A nanobody against a Planctomycetia tetraphosphatase

A leucine on a β-strand, with small and nonpolar residues around it, marks this site on the asymmetrical bis(5'-nucleosyl)-tetraphosphatase from Planctomycetia. Nearby loops add polar and charged side chains. All structures and binding outcomes here were predicted by computation, and none came from an assay.

Target sequence: MAKHPIARSCGVLVLRDKLSQKKKTVAREFLLMRHKDRWDLPKGHVDLGETDHDCAMRELWEETGIERDDIAIDPTFRWETRYDVKWDGKPVEKTLVIFLGLLTREVKIKPTEHAGFEWFPWNPPHAVQKQTIDALLAAAEKHLAAQ

Starting nanobody: QVQLVESGGGLVQAGGSLRLSCAASGNIRSLAEMGWYRQTPGSQRELVATILLGFRGGAGNTNYVDSVKGRFTISGDNAKNTVYLQMSSLKPEDTAVYYCNLLKVKLFTLKVGDYWGQGTQVTVSS

Predicted complex (target, then binder):
């Protein structure tokens, strides 16, 4: 039996750094998209024949307007989580893959499927949303600290 | 390592114009902001103007100190990693050593590099 073809989603945790000439410092922020009463990442289902990276970049563009040339993807960060959902009464394992990206220029976020967006200060430890987000931010924190 | 090379300073009469240039060399494949500072003897360096450099697309936001607004224009050429300061309607109080500055962040770190040029003298005679 073939497995369900929509079991895999890919997205990007988007960072931006804001420079301050006065203070000679950088402030880091991360992007979350508003979905009704919760936060989400720009992400979506992998198309047949698409790599995880290509999926993540396509969904990022579709949902935010961020283009491949606006962002640098960290090739050494890959966060994966799995959870069960029901699809037509059958249990299906969904896999979510998140890459880490850093904006390399100013962009204007253009949400399409979400009610809005917000840039959150990067100030670990984070307690934004237990489901998915907090674990992802903790993994990214550990990864970035090891750089 | 980044190196900054300034040029365009000199002597000019009040009301005149000068154009300063600052070329950055080395690997600048990250978000960077360049600026001009000036200093007179006995004073601290003061910020004059800044411009955010993106390595793709047009130049970003510019900012100026109030005393030069409308007289000075900062601009950038991302292809050459160069910024310019067009100074017009110069006054004797603009006399100073002008320094180019580059502030950049290494990708995926919070390490800030703060680089300075050698300075170029601007002298405005009355």
């Amino acid at each position: 039996m073939a497995k369900h073809p929509i079991a895999r989603s890919c997205g990007v945790l988007v960072l931006r750094d804001k420079l301050s000439q006065k203070k000679k410092t950088v402030a880091r922020e991360f992007l979350l998209m508003r979905h009704k009463d919760r936060w989400d990442l720009p992400k979506g289902h992998v198309d047949l024949g698409e790599t995880d990276h290509d999926c993540a970049m396509r969904e990022l563009w579709e949902e935010t307007g961020i283009e491949r040339d606006d962002i640098a993807i960290d090739p050494t960060f890959r966060w994966e989580t799995r959870y069960d959902v029901k699809w037509d009464g059958k249990p299906v394992e969904k896999t979510l893959v998140i890459f880490l990206g850093l904006l390399t220029r100013e962009v204007k976020i253009k949400p399409t499927e979400h009610a809005g967006f917000e840039w959150f200060p990067w100030n670990p430890p984070h307690a934004v949303q237990k489901q998915t987000i907090d674990a992802l931010l903790a993994a990214a924190e550990k990864h970035l600290a090891a750089q | 390592q980044v190196q900054l090379v300034e040029s365009g300073g000199g002597l000019v009469q009040a009301g005149g114009s000068l154009r300063l240039s600052c070329a950055a060399s080395g690997n600048i494949r990250s978000l960077a902001e360049m600026g001009w500072y000036r200093q007179t003897p006995g004073s601290q360096r003061e910020l004059v103007a800044t411009i955010l450099l993106g390595f793709r697309g047009g130049a970003g936001n510019t900012n100026y100190v109030d005393s030069v607004k409308g007289r000075f224009t900062i601009s950038g050429d991302n292809a050459k990693n160069t910024v310019y300061l067009q100074m017009s309607s110069l006054k004797p109080e603009d006399t100073a050593v002008y320094y180019c500055n580059l502030l950049k962040v290494k990708l995926f770190t919070l390490k800030v590099g703060d680089y300075w040029g050698q300075g170029t003298q601007v002298t405005v005679s009355s």

Numbering runs sequentially along each chain, not by an antibody scheme. Mutated positions are the binder's, and three-letter residues are the target's unless assigned to the binder. Each mutant was made from and compared with the template, the best design up to that point.

The first mutant changed CDR3 lysine 104, which had no steady target contact, to valine. This was predicted to be damaging. The valine only grazed Leu19, while the binder lost hydrogen bonds to Lys24 and packing on Leu102, suggesting an indirect effect on the loop.

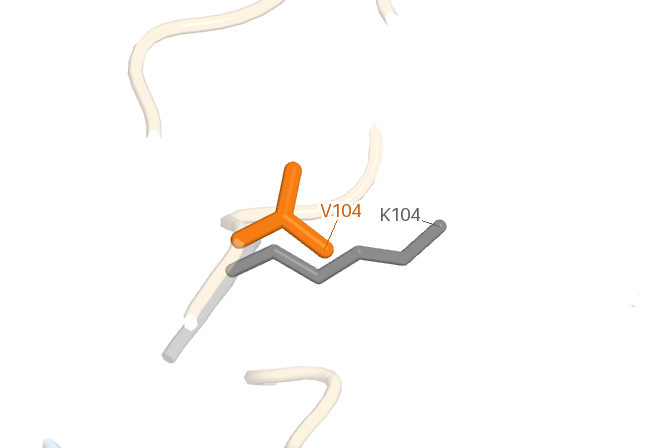
Lysine 104 to valine, with no target residue near enough to draw; close-ups show old side chains in gray, new ones in orange and target residues in blue. Each close-up shows one of several predicted models, with close polar atoms joined by dashes; some don't hold up in repeat predictions, and the text doesn't count them.

One mutant combined alanine 32 to leucine (CDR1), threonine 50 to serine (CDR2) and leucine 110 to phenylalanine (CDR3). The alanine had brushed Leu19, the threonine had packed on Gln21, and the leucine on Val26 and Arg28. Together they were predicted to be damaging. Phenylalanine kept both partners, but positions 32 and 50 loosened their contacts. No single mutation could be blamed.

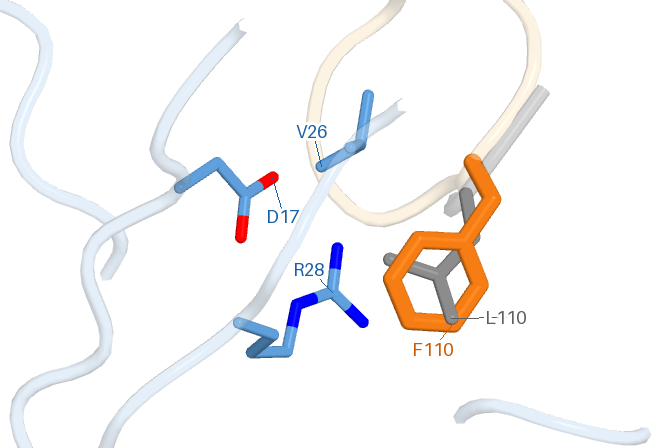
Leucine 110 to phenylalanine, with target Asp17, Val26 and Arg28.

CDR3 leucine 107, which lay against Leu102, was changed to threonine. The prediction was severely damaging, with no reliable binding pose. A shorter, more polar side chain probably covered the target leucine poorly.

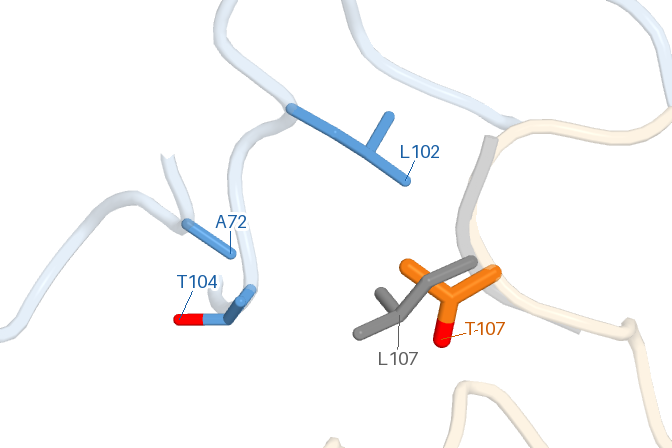
Leucine 107 to threonine, with target Ala72, Leu102 and Thr104.

Glycine 35 in CDR1, in light contact with Gln21, became alanine. This was predicted to be advantageous and entered the template. The touch on Gln21 stayed light, but binder Leu31 gained packing on Asp17. The methyl group may have steadied the nanobody's own structure.

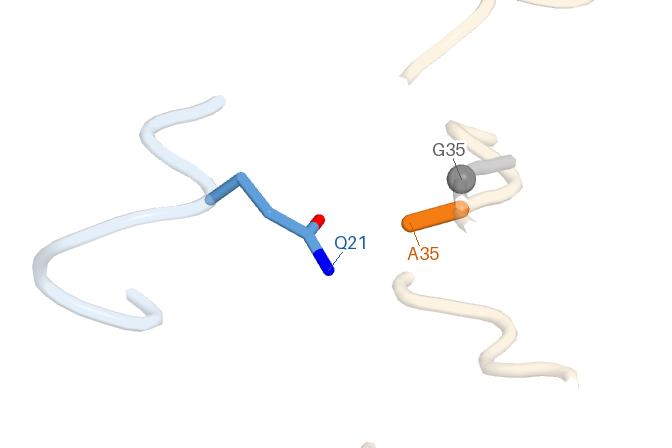
Glycine 35 to alanine, with target Gln21.

In CDR3, leucine 103 to glutamate, phenylalanine 108 to lysine and leucine 110 to glutamine were made together. The leucines had rested on Gln21 and Lys24, and on Val26 and Arg28, respectively. The ring had sat among Ile73, Asp74, Leu100, Gly101, Leu102 and Leu144. This mutant was predicted to be severely damaging and could not be placed with confidence, plausibly because so much nonpolar surface had turned polar.

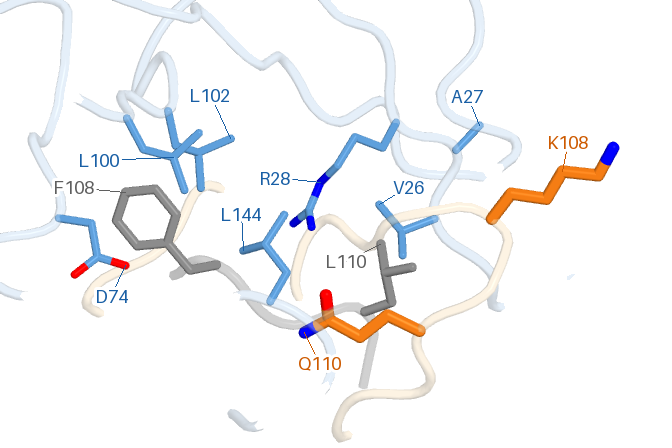
Phenylalanine 108 to lysine and leucine 110 to glutamine, laid onto the template's pose, with target Val26, Arg28, Leu100, Leu102 and neighbours.

Alanine 35, at the edge of Gln21, was then changed to lysine. A severely damaging effect was predicted, and no dependable pose emerged. A position that suited a methyl group probably lacked room for a long, charged chain.

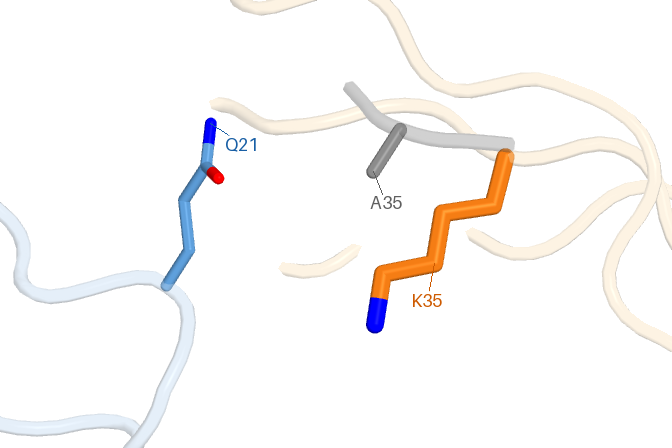
Alanine 35 to lysine, with target Gln21.

CDR2 glycine 57, with no lasting target contact, was mutated to aspartate. The mutation was predicted to be tolerated, and the template stayed as it was. The aspartate found no partner either, although binder Arg56 traded its salt bridge with Asp69 for bridges with Glu67 and Asp70.

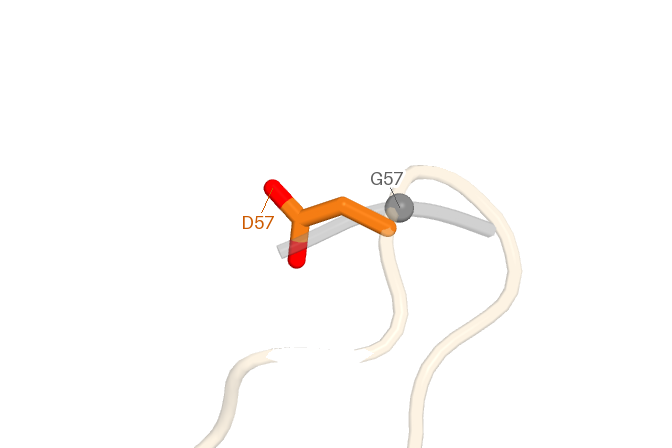
Glycine 57 to aspartate, with no target residue in drawing range.

CDR3 valine 105, packed against Leu19 and Val26, was shortened to alanine. This too was predicted to be tolerated and was not kept. Alanine only skimmed Leu19, so the valine's packing apparently contributed little.

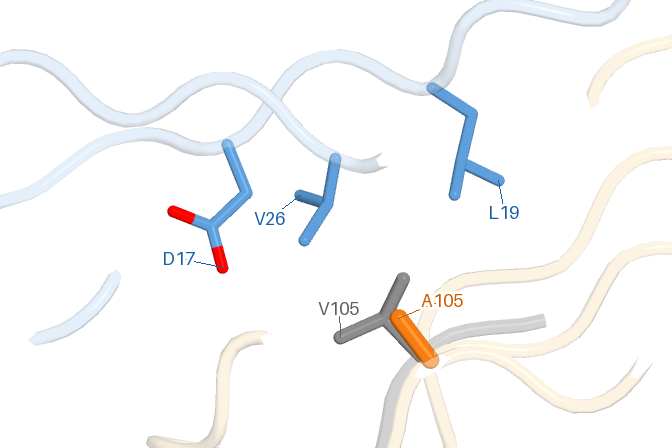
Valine 105 to alanine, with target Asp17, Leu19 and Val26.

Phenylalanine 108, seated in the patch around Leu100, Leu102 and Leu144, was changed alone to glutamine. That was predicted to be severely damaging, leaving no credible pose. A flexible amide was presumably a poor substitute for a broad nonpolar ring.

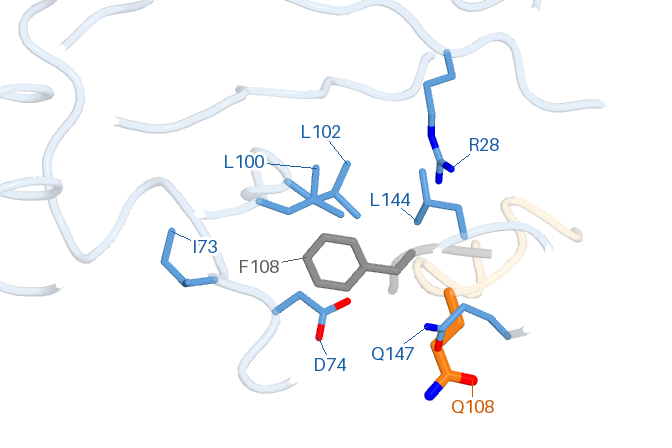
Phenylalanine 108 to glutamine, laid onto the template's pose, with target Leu100, Leu102, Leu144 and neighbours.

Glycine 57, still free of the target, was next changed to lysine. Predicted to be tolerated, it left the template in place. The lysine made no steady contact, while binder Arg56 shifted toward Glu67. Either charge seemed acceptable at this position.

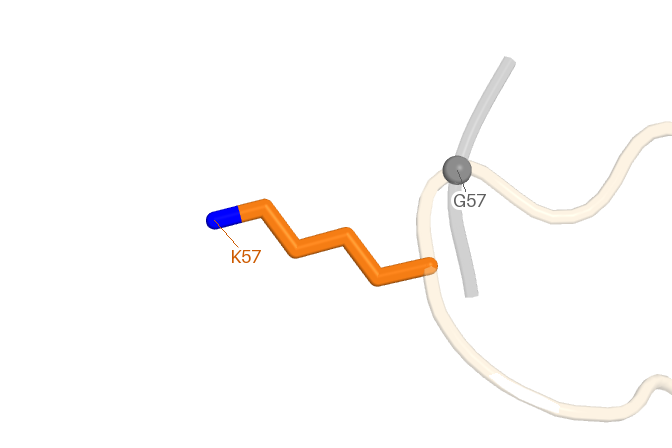
Glycine 57 to lysine, with the old binder laid onto the new pose and no target residue close enough to draw.

Another mutant joined glycine 57 to aspartate, lysine 104 to valine and phenylalanine 108 to tryptophan. Of the old residues, only the phenylalanine had steady contacts, in the Leu102 patch. The set was predicted to be advantageous and became the template. Tryptophan kept the ring's partners and added Ala72, aspartate came just within reach of Lys108 and Lys110, and valine made no steady contact. Binder Arg56 again bridged to Glu67 and Asp70. Fuller coverage by the larger ring was a plausible cause, but tryptophan was never tested alone.

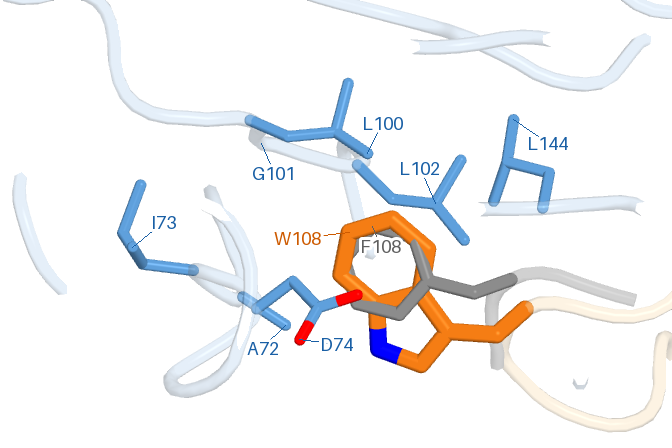
Phenylalanine 108 to tryptophan, with target Ala72, Ile73, Asp74, Leu100, Gly101, Leu102 and Leu144.

Valine 105 to alanine was repeated on this template, where the valine still lay on Leu19 and Val26. This time it was predicted to be advantageous and was carried forward. Alanine only brushed Asp17, Leu19 and Val26, which did not explain the gain. The new residues at 104 and 108 may have altered what the loop could accommodate.

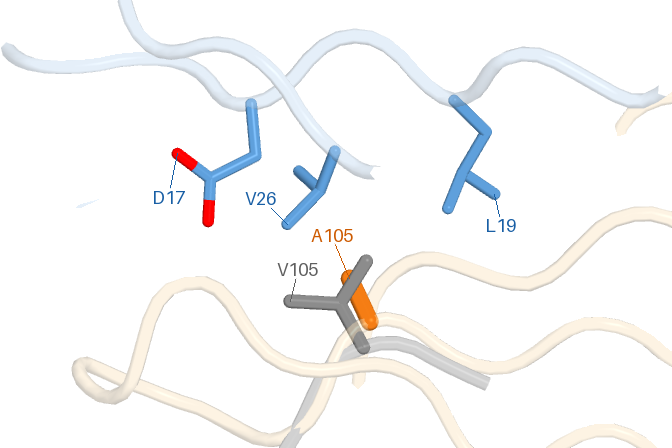
Valine 105 to alanine on the newer template, with target Asp17, Leu19 and Val26.

Leucine 107, still against Leu102, was changed to glycine. The predicted effect was severely damaging, with no trustworthy pose. As with threonine, losing nonpolar bulk was the likely cause, and glycine may also have loosened the loop.

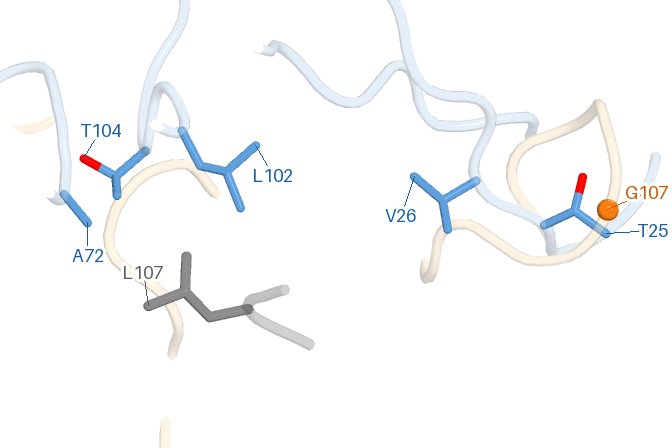
Leucine 107 to glycine, laid onto the template's pose, with target Ala72, Leu102, Thr104 and neighbours.

CDR1 glutamate 33, hydrogen bonded to Gln21, became isoleucine. The exchange was predicted to be tolerated and was not adopted. Isoleucine packed on Leu19 and Gln21, perhaps offsetting the lost bond, while contacts elsewhere were both gained and lost.

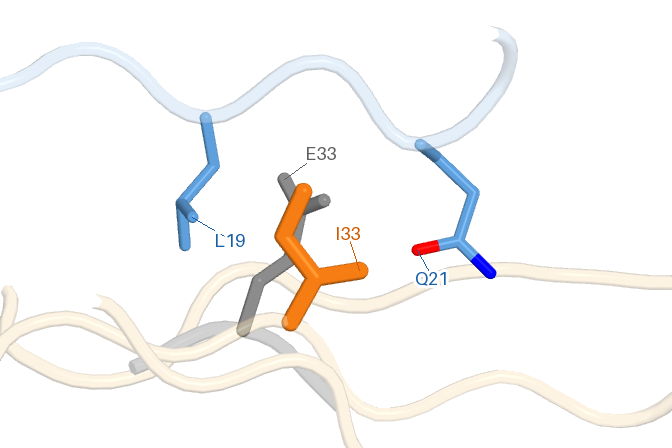
Glutamate 33 to isoleucine, with target Leu19 and Gln21.

Tryptophan 108, lying on Ala72, Asp74, Leu100, Gly101, Leu102 and Leu144, was mutated to lysine. This was predicted to be severely damaging. Lysine lost the whole patch and barely reached Gln147. The nearby Asp74 apparently could not compensate for placing a charge on a mostly nonpolar surface.

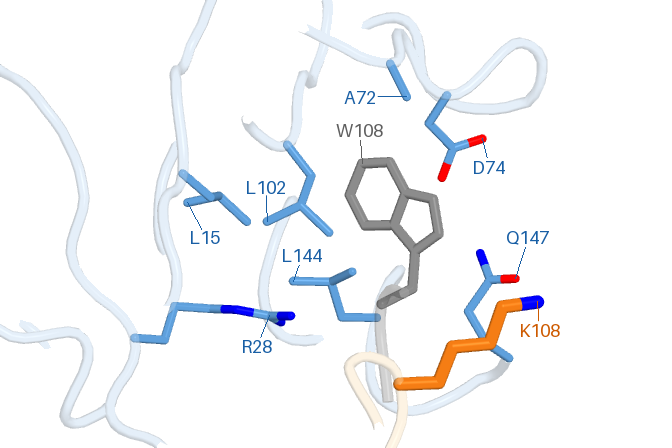
Tryptophan 108 to lysine, with target Asp74, Leu102, Leu144, Gln147 and neighbours.

Leucine 31 to isoleucine in CDR1 was combined with glycine 54 to asparagine and phenylalanine 55 to isoleucine in CDR2. The leucine had packed on Leu19 and Arg105 and made a backbone hydrogen bond with Thr104. The glycine had grazed Arg105, and the phenylalanine had rested on Glu106. The combination was predicted to be advantageous and became the template. Isoleucine 31 packed on Leu19, Thr104, Arg105 and Glu106, asparagine on Arg105, and isoleucine 55 on Glu106. Binder Asn54 and Arg56 both gained backbone hydrogen bonds with Glu106. Closer pairing with this target loop probably helped, though no mutation was isolated.

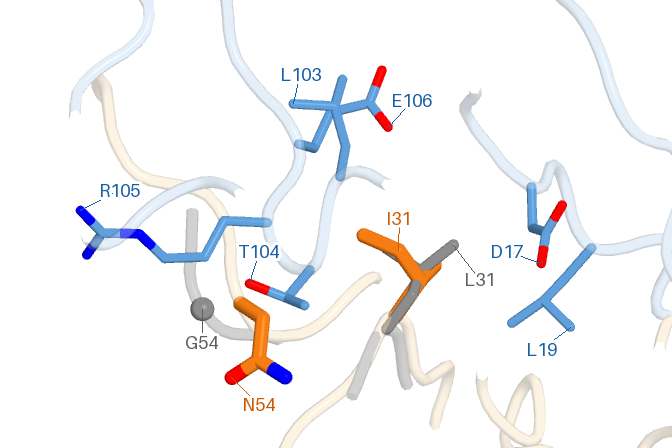
Leucine 31 to isoleucine and glycine 54 to asparagine, with target Leu19, Thr104, Arg105, Glu106 and neighbours.

Serine 30 to arginine in CDR1 came with isoleucine 55 to proline and leucine 103 to arginine. The serine had skimmed Thr104, the isoleucine had packed on Glu106, and the leucine on Leu19, Gln21 and Lys24. A severely damaging result was predicted. Arginine 30 still only skimmed Thr104, proline lost contact, and arginine 103 traded packing for hydrogen bonds to the backbone of Ser20 and Lys23. Binder Asn54 also lost its bond with Glu106. Either a distorted CDR2 or the lost leucine could have been responsible.

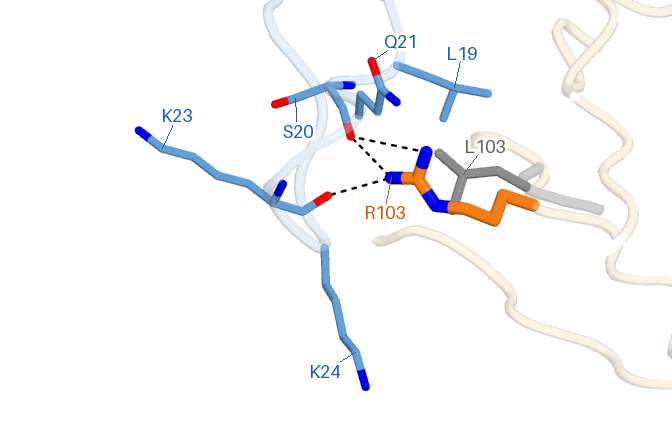
Leucine 103 to arginine, with target Leu19, Ser20, Gln21, Lys23 and Lys24.

The best design overall was the template with binder Ile31, Ala35, Asn54, Ile55, Asp57, Val104, Ala105 and Trp108. It was predicted to be far better than the start, with a confidently modelled interface.

Final nanobody: QVQLVESGGGLVQAGGSLRLSCAASGNIRSIAEMAWYRQTPGSQRELVATILLNIRDGAGNTNYVDSVKGRFTISGDNAKNTVYLQMSSLKPEDTAVYYCNLLVAKLWTLKVGDYWGQGTQVTVSS

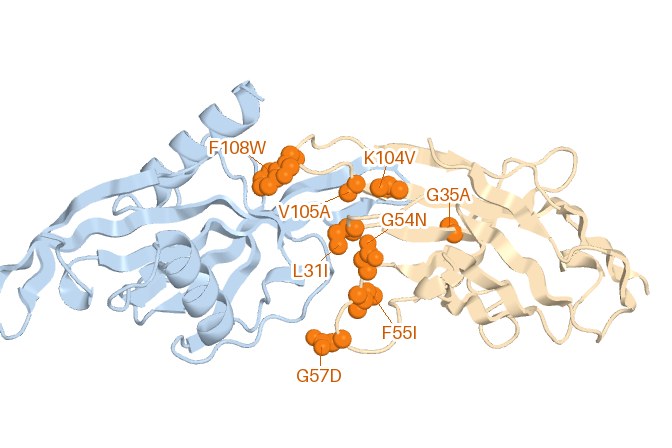
The final complex, with the target in pale blue, the binder in pale orange and side chains differing from the start as orange spheres.

For this target, the predictions favored a large aromatic at binder position 108, over Leu100, Leu102 and Leu144, and a leucine at 107 against Leu102. The best design also kept leucines at 103 and 110, on the Leu19 to Arg28 stretch, although neither was changed alone. Around this core, binder Glu33, Tyr37 and Asn101 hydrogen bonded to Gln21, and binder Asp114 paired with Lys24. CDR2 made backbone bonds with Glu106, while its Arg56 bridged to Glu67 and Asp70. Alanine was favored at 35 and, depending on the template, at 105, whereas 57 accepted either charge and 33 accepted isoleucine. The predictions argued against polar or charged residues at 108, smaller ones at 107 and lysine at 35, and less directly against a charge at 103 or proline at 55.